Scientist: The target is a DUF302 domain-containing protein from Variovorax sp. WS11, with this sequence: MRAMRPFILGAAALLTACASTSTVRPVSGAKFETVCIERNADVYVEDLLPAIEDAFRRNGIATRVFDTSPAPCPYRVTYAASRRWDLKPFMSDARISLYHDRELVGEATYALPSGVFGGGGINPDKWRGASFKIDPILDKMLASLKSPG

The starting minibinder is: PPIPEEDIEILRDFLIDYIDRHDDGEELSEEDRELFMKGAKLIKKIYNGEELSEEEREEFEEIIERIKQ

The two are predicted to dock like this:
Amino acid sequence: MRAMRPFILGAAALLTACASTSTVRPVSGAKFETVCIERNADVYVEDLLPAIEDAFRRNGIATRVFDTSPAPCPYRVTYAASRRWDLKPFMSDARISLYHDRELVGEATYALPSGVFGGGGINPDKWRGASFKIDPILDKMLASLKSPG
Amino acid sequence: PPIPEEDIEILRDFLIDYIDRHDDGEELSEEDRELFMKGAKLIKKIYNGEELSEEEREEFEEIIERIKQ
């Protein structure tokens, strides 16, 4: 087990380059207690909708999922995401948007960098589930509403 | 000379298993992490149709041997 080959020198240089990028527009306006999430059948990242619901509920906001317009409440959440393949499927990007009566009042985005090895590099975090990727940015987006009083 | 398809599948299976264990929160050894990082670079070259250098072929064979242990 001691026979390390000395010719492995060239492989060590790429260990940390695969950072995601994220943007957050914190929620503006008055507090609210419920959001209505528009199911998007074009999103093939199956754990994303449950992750979005969990994130809102963790922040004290009830969720109702609906399939067809009009939304059953004044605060509407929409989402989009892409699934790519590299060894196995992964979510490469997501956008979660919050509207109050058609006005955008909050938004969070996640994206892996394009590039080597099919995008997002070889960092095994690129295959982590939707909650790992969006929990931090949804918590930031909803942080202004954490006035429990 | 072509790399045996059997060995490519062994590496692919190891990489996928590593990803799944990482996603489950398993604490992975430094040896397994090293094998993953090196193996992932090599398998991507193979899938892109790129030729491996003599050094890369030796590295591939060593990785396969260590995985089979």

How does it sit?

Colleague: Every structure and outcome here is computed rather than measured. The binder's first two helices lie against a site made largely of loops. Helix 1 meets target Leu87, Lys88, Pro124, Asp125, Trp127 and Arg128, while helix 2 meets target Asp86, Phe117, Ile122, Pro124 and Trp127.

Scientist: Binder Lys44 forms a salt bridge with target Asp86 and rests against Phe117 and Ile122, close to the target's similarly charged Lys126. What does Lys44→Ser do?

Colleague: The variant ranks worse than the start. Serine keeps only the Phe117 contact. It escapes the repulsion, but is probably too short to reach Asp86.

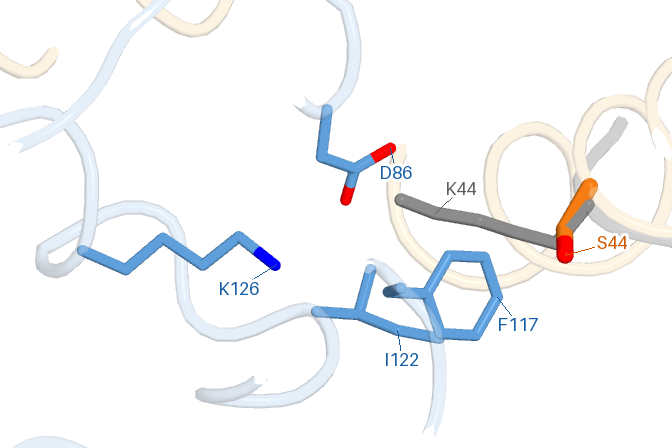
Lys44→Ser near target Asp86, Phe117, Ile122 and Lys126, with the old side chain gray, the new one orange and target residues blue. The close-ups each come from a single predicted structure, whose polar contacts are dashed; the description keeps to bonds found in a majority of the models.

Scientist: And Lys44→His, replacing that same salt-bridging lysine?

Colleague: This is a better predicted binder and becomes the current lead. Histidine hydrogen-bonds to target Asp86 and lies against both it and Phe117. Being mostly neutral, it likely satisfies the aspartate without repelling Lys126.

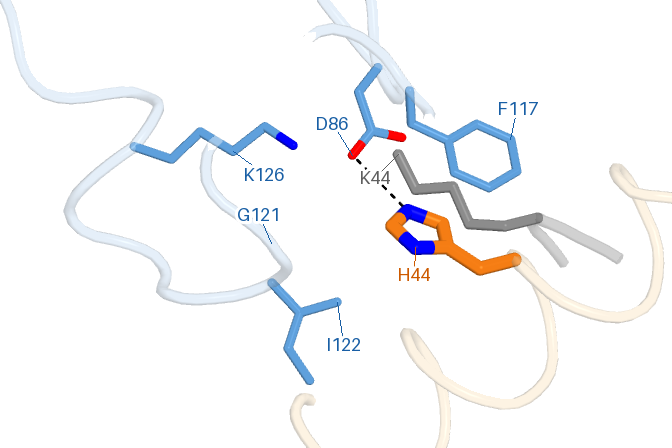
Lys44→His with target Asp86, Phe117, Ile122 and Lys126.

Scientist: In helix 1, binder Ile19 touches target Leu87 and Trp127. What about Ile19→Arg?

Colleague: It ranks far worse, and the prediction cannot place the binder reliably. A charged group is presumably unwelcome between those hydrophobic side chains.

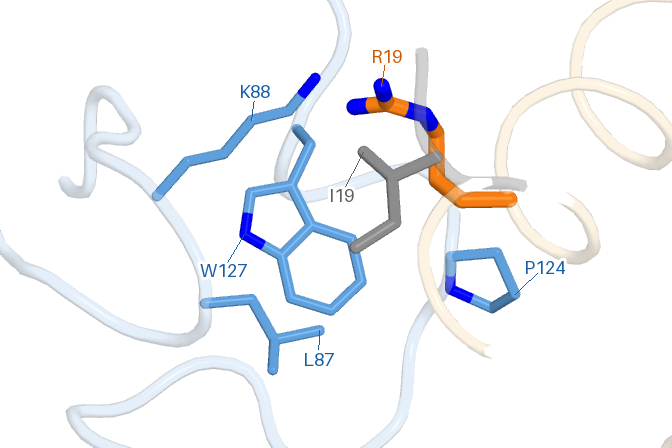
Ile19→Arg with target Leu87, Lys88, Pro124 and Trp127.

Scientist: Binder Arg33 has no lasting contact with the target. How does Arg33→Glu fare?

Colleague: It ranks about level, so the current lead stays. Glutamate makes no consistent contact either, which may be why reversing the charge matters so little.

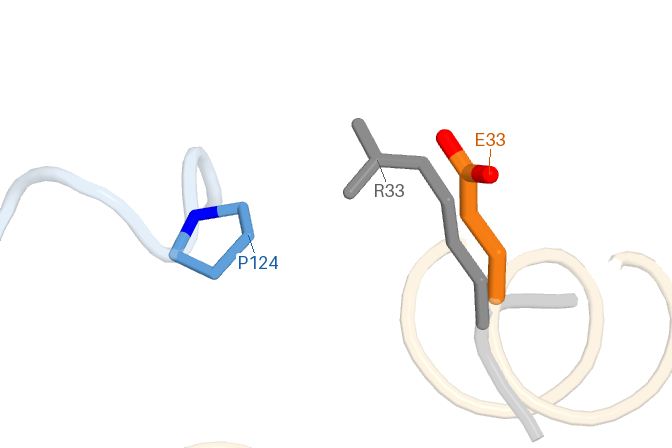
Arg33→Glu near target Pro124.

Scientist: Consider Leu15→Ala, Ala40→Lys, Lys41→Arg and Ile43→Val together. Binder Leu15 rests on target Leu87, Ile43 grazes it, and Ala40 and Lys41 touch target Ile122.

Colleague: The predicted effect is strongly negative. Ala15 hardly reaches Leu87, and Arg41 and Val43 have no regular partners. Lys40 meets target Leu87, Ile122 and Trp127 and pairs with Asp86, while binder His44 loses its hold on that aspartate. Thinner packing and competition for Asp86 could both contribute.

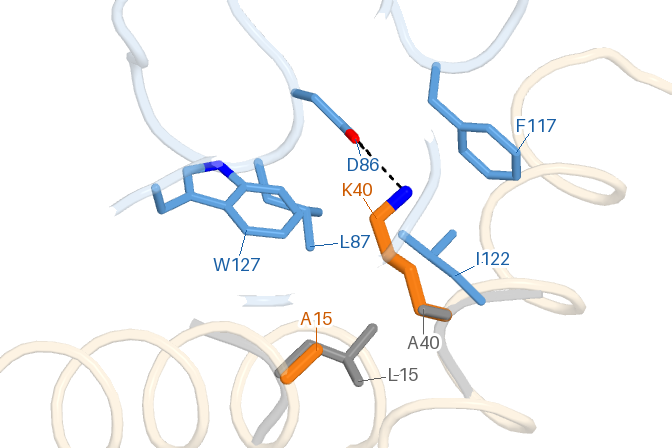
Ala40→Lys and Leu15→Ala with target Asp86, Leu87, Ile122 and Trp127.

Scientist: What about Ala40→Met alone, where the alanine touches only target Ile122?

Colleague: It is predicted to bind more tightly and takes over as the current lead, keeping His44. Methionine reaches target Leu87, Ile122 and Trp127, apparently filling a hydrophobic space that alanine leaves open.

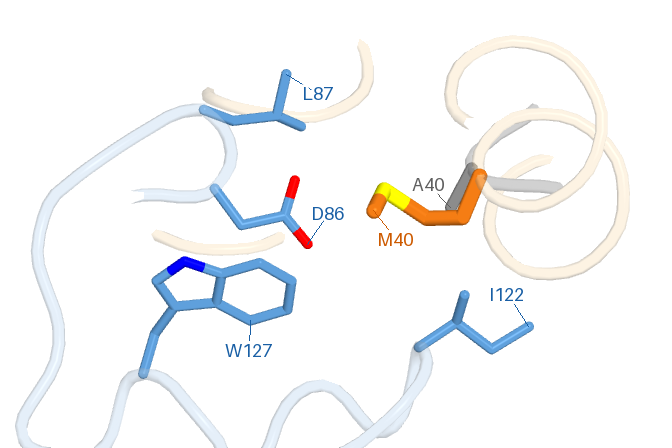
Ala40→Met with target Asp86, Leu87, Ile122 and Trp127.

Scientist: Binder His44 hydrogen-bonds to target Asp86 and touches Phe117. What happens with His44→Arg?

Colleague: The variant scores far below the current lead. Arginine makes a salt bridge with target Asp86, touches Phe117 and Ile122, and hydrogen-bonds to the Gly121 backbone. But it also brings positive charge back beside Lys126, which may outweigh those contacts.

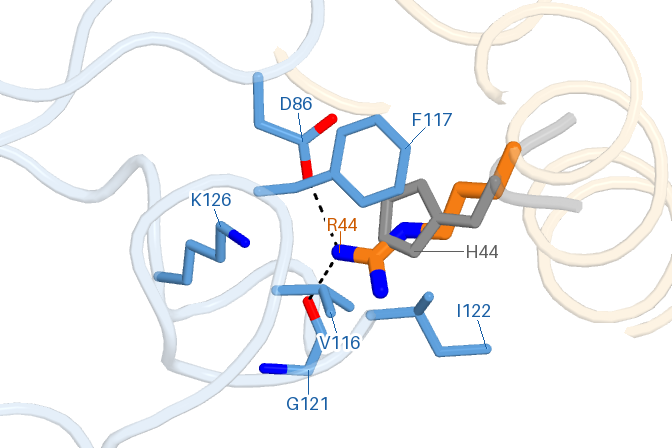
His44→Arg with target Asp86, Phe117, Gly121, Ile122 and Lys126.

Scientist: Take Phe36→Met, His44→Phe, Tyr47→Val and Asn48→Phe. Binder Phe36 sits on target Pro124, the other three touch Phe117, and His44 also holds Asp86.

Colleague: That is a much poorer predicted binder, with no dependable docking position. Phenylalanine cannot supply histidine's hydrogen bond, and the aromatic rings at 36 and 47 are gone, but the blame cannot be assigned to one edit.

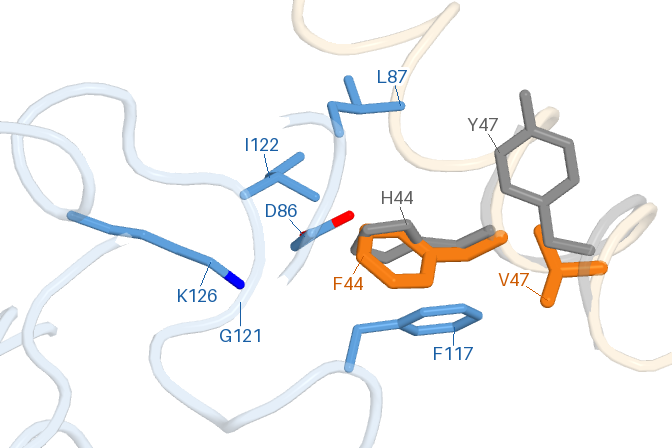
His44→Phe and Tyr47→Val, with the variant laid onto the earlier design's pose, near target Asp86, Leu87 and Phe117.

Scientist: And Phe36→Leu by itself, at that contact with target Pro124?

Colleague: It ranks far worse. Leucine still touches Pro124, but binder Tyr18 loses that proline, and binder Asp23 and Arg33 pick up new contacts. Aromatic rings stack well on proline, so the ring may steady this region, though the contacts don't fully explain so large a drop.

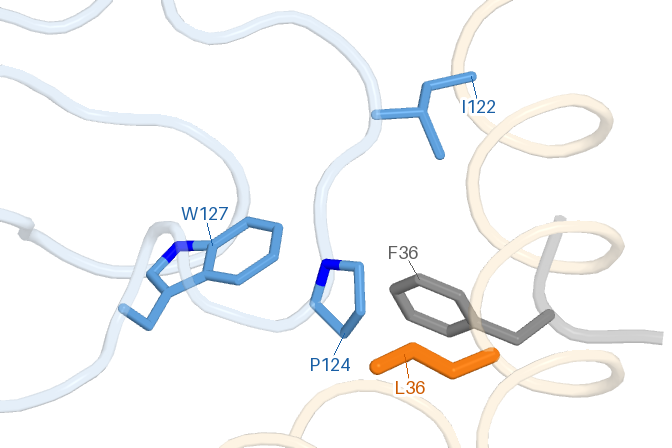
Phe36→Leu with target Ile122, Pro124 and Trp127.

Scientist: Now Asp20→Asn, Met37→Phe, Lys41→Arg and Tyr47→Trp. Binder Asp20 pairs with target Lys88, Met37 and Lys41 touch Ile122, and Tyr47 lies on Phe117.

Colleague: The predicted effect is roughly neutral, and the current lead stands. Asn20 trades the salt bridge for a hydrogen bond, and Arg41 only brushes Ile122. Phe37 additionally reaches target Pro124, and Trp47 reaches Leu87. Extra packing may offset the lost charge pair.

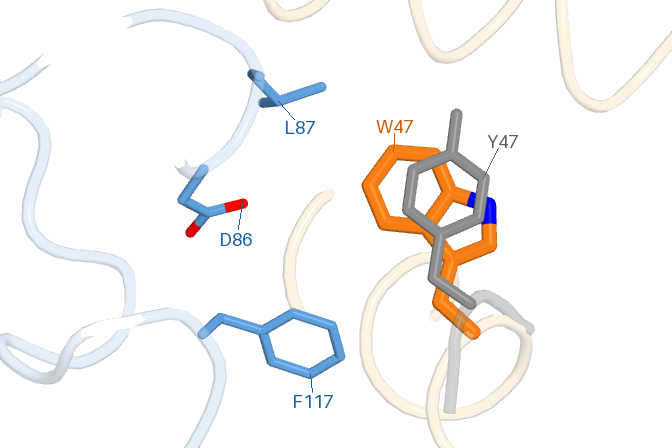
Tyr47→Trp with target Asp86, Leu87 and Phe117.

Scientist: What of Tyr18→Glu, Ile19→Met, Lys41→Trp and His44→Arg? The original residues touch target Pro124, Trp127, Ile122, and Asp86 with Phe117, respectively.

Colleague: The variant is predicted to bind much more weakly. Met19 meets target Leu87, Lys88 and Trp127, but Glu18 leaves Pro124, Trp41 scarcely touches Ile122, and binder Tyr47 loses Phe117. Arg44 again sits near target Lys126. That edit is very costly alone, so it may account for much of this.

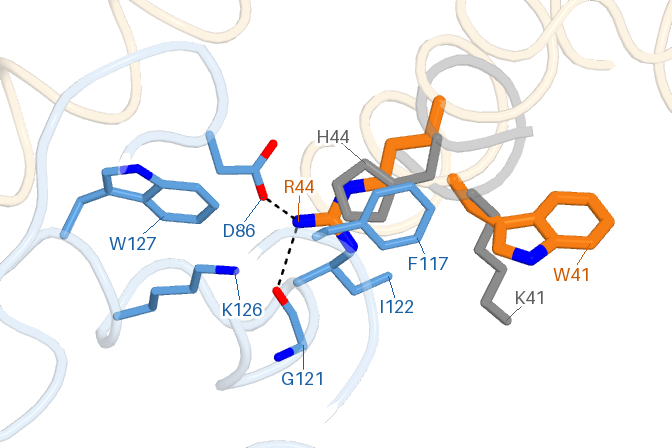
His44→Arg and Lys41→Trp with target Asp86, Phe117, Ile122 and Lys126.

Scientist: Suppose we combine Ile19→Leu, Asp20→Trp, Asp23→Tyr and Lys41→Phe. In order, the old residues meet target Trp127, Lys88, Arg128 and Ile122.

Colleague: It scores far below the current lead, and its placement on the target is uncertain. Removing two acidic residues that face basic ones while adding three bulky aromatics is a plausible cause, though no edit is isolated.

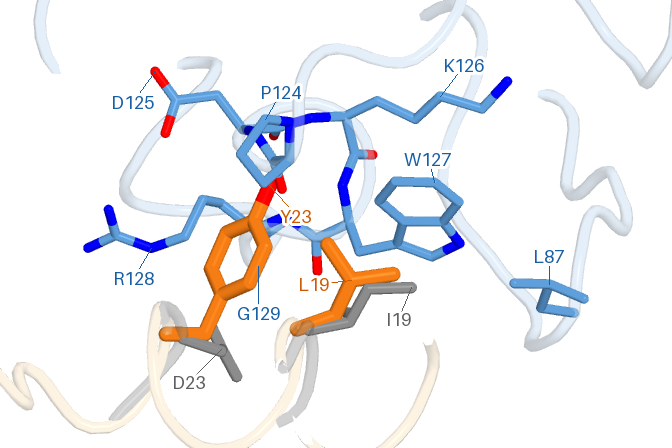
Asp23→Tyr and Ile19→Leu, with the variant laid onto the earlier design's pose, near target Leu87, Trp127 and Arg128.

Scientist: Binder Glu65, in helix 3, has no regular target partner. Does Glu65→Arg matter?

Colleague: The ranking is essentially unchanged, so the edit is not kept. Arginine finds no partner either, as expected this far from the interface.

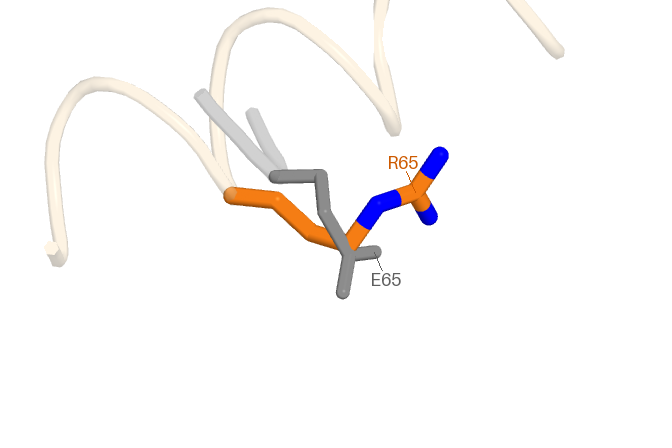
Glu65→Arg, with no target residue close enough to be drawn.

Scientist: How about Ile19→Asn, Met37→Pro, Lys41→Gly and Ile43→Phe? Binder Ile19 touches target Trp127, Met37 and Lys41 touch Ile122, and Ile43 makes no consistent contact.

Colleague: The predicted effect is heavily negative, and no convincing complex emerges. Proline and glycine tend to destabilize helices, and asparagine puts a polar group at a hydrophobic contact. Any of these could be responsible.

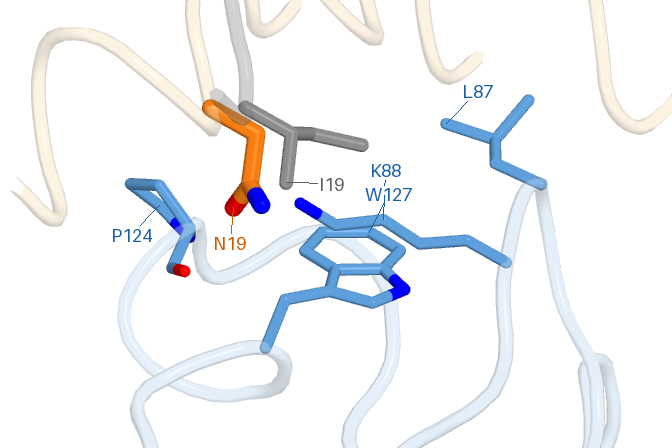
Ile19→Asn with target Leu87, Lys88, Pro124 and Trp127.

Scientist: Then there is His22→Asn with Lys41→Val, Tyr47→Met and Lys68→Gln. Binder His22 touches target Pro124 and hydrogen-bonds to Asp125. Lys41 touches Ile122, Tyr47 touches Phe117, and Lys68 has no steady partner.

Colleague: This variant ranks better and becomes the current lead with all four edits. Asn22 keeps both contacts and adds a hydrogen bond to the Pro124 backbone, while binder Asp23 gains one to the backbone of target Gly129. Met47 stays on Phe117, Val41 just grazes Ile122, and Gln68 remains free. The backbone bonds may help, but the credit belongs to the set.

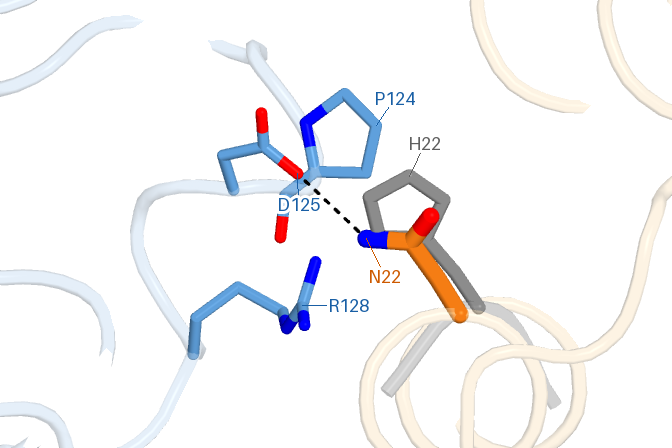
His22→Asn with target Pro124, Asp125 and Arg128.

Scientist: Binder Met40 nestles against target Leu87, Ile122 and Trp127. What does Met40→Lys do?

Colleague: It is a poorer predicted binder. Lysine keeps those three contacts and adds a salt bridge to target Asp86, but binder His44 loses Asp86 and Met47 loses Phe117. His44 is displaced in both Lys40 variants, suggesting that they compete for the aspartate. Placing a charge among hydrophobic residues may cost something too.

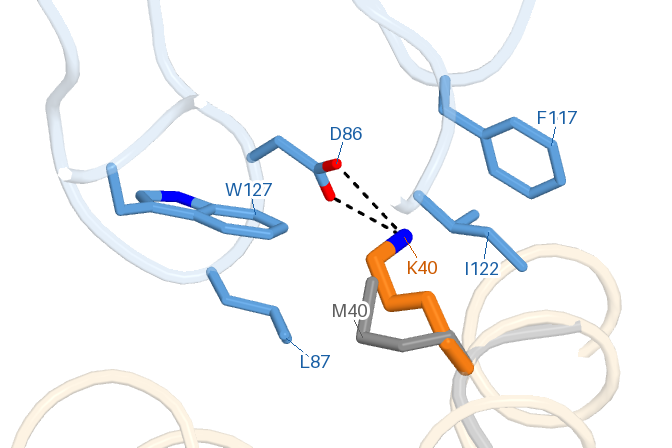
Met40→Lys, with the old binder laid onto the new pose, near target Asp86, Leu87, Phe117, Ile122 and Trp127.

Scientist: Which design comes out best overall?

Colleague: The one carrying His22→Asn, Ala40→Met, Lys41→Val, Lys44→His, Tyr47→Met and Lys68→Gln. It ranks far better than the start, and its interface is predicted with confidence. Its sequence is: PPIPEEDIEILRDFLIDYIDRNDDGEELSEEDRELFMKGMVLIHKIMNGEELSEEEREEFEEIIERIQQ

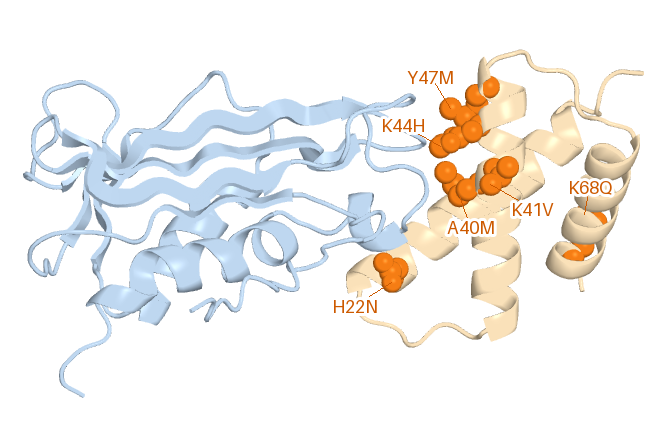
The whole final complex, with the target pale blue, the binder pale orange and side chains that differ from the start as orange spheres.

Scientist: So what does this target want from a binder?

Colleague: The predictions favor a hydrophobic center: methionine at binder position 40 against target Leu87, Ile122 and Trp127, isoleucine at 19 against Trp127, and phenylalanine at 36 on Pro124. At 44 they favor histidine, which engages target Asp86 without a full charge near Lys126.

Around that center, the best design packs Leu15 on target Leu87, Tyr18 on Pro124, Met37 on Ile122, and Met47 and Asn48 on Phe117. Its polar edge pairs Asp20 with target Lys88, Asn22 with Pro124 and Asp125, and Asp23 with Arg128 and Gly129. These choices are less certain, since none is varied alone.

The predictions disfavor arginine at 19, leucine at 36, lysine at 40, and either serine or a positive side chain at 44, while charge reversals at 33 and 65 make little difference. A salt bridge to target Asp86 is not enough if it displaces another contact or brings like charges together.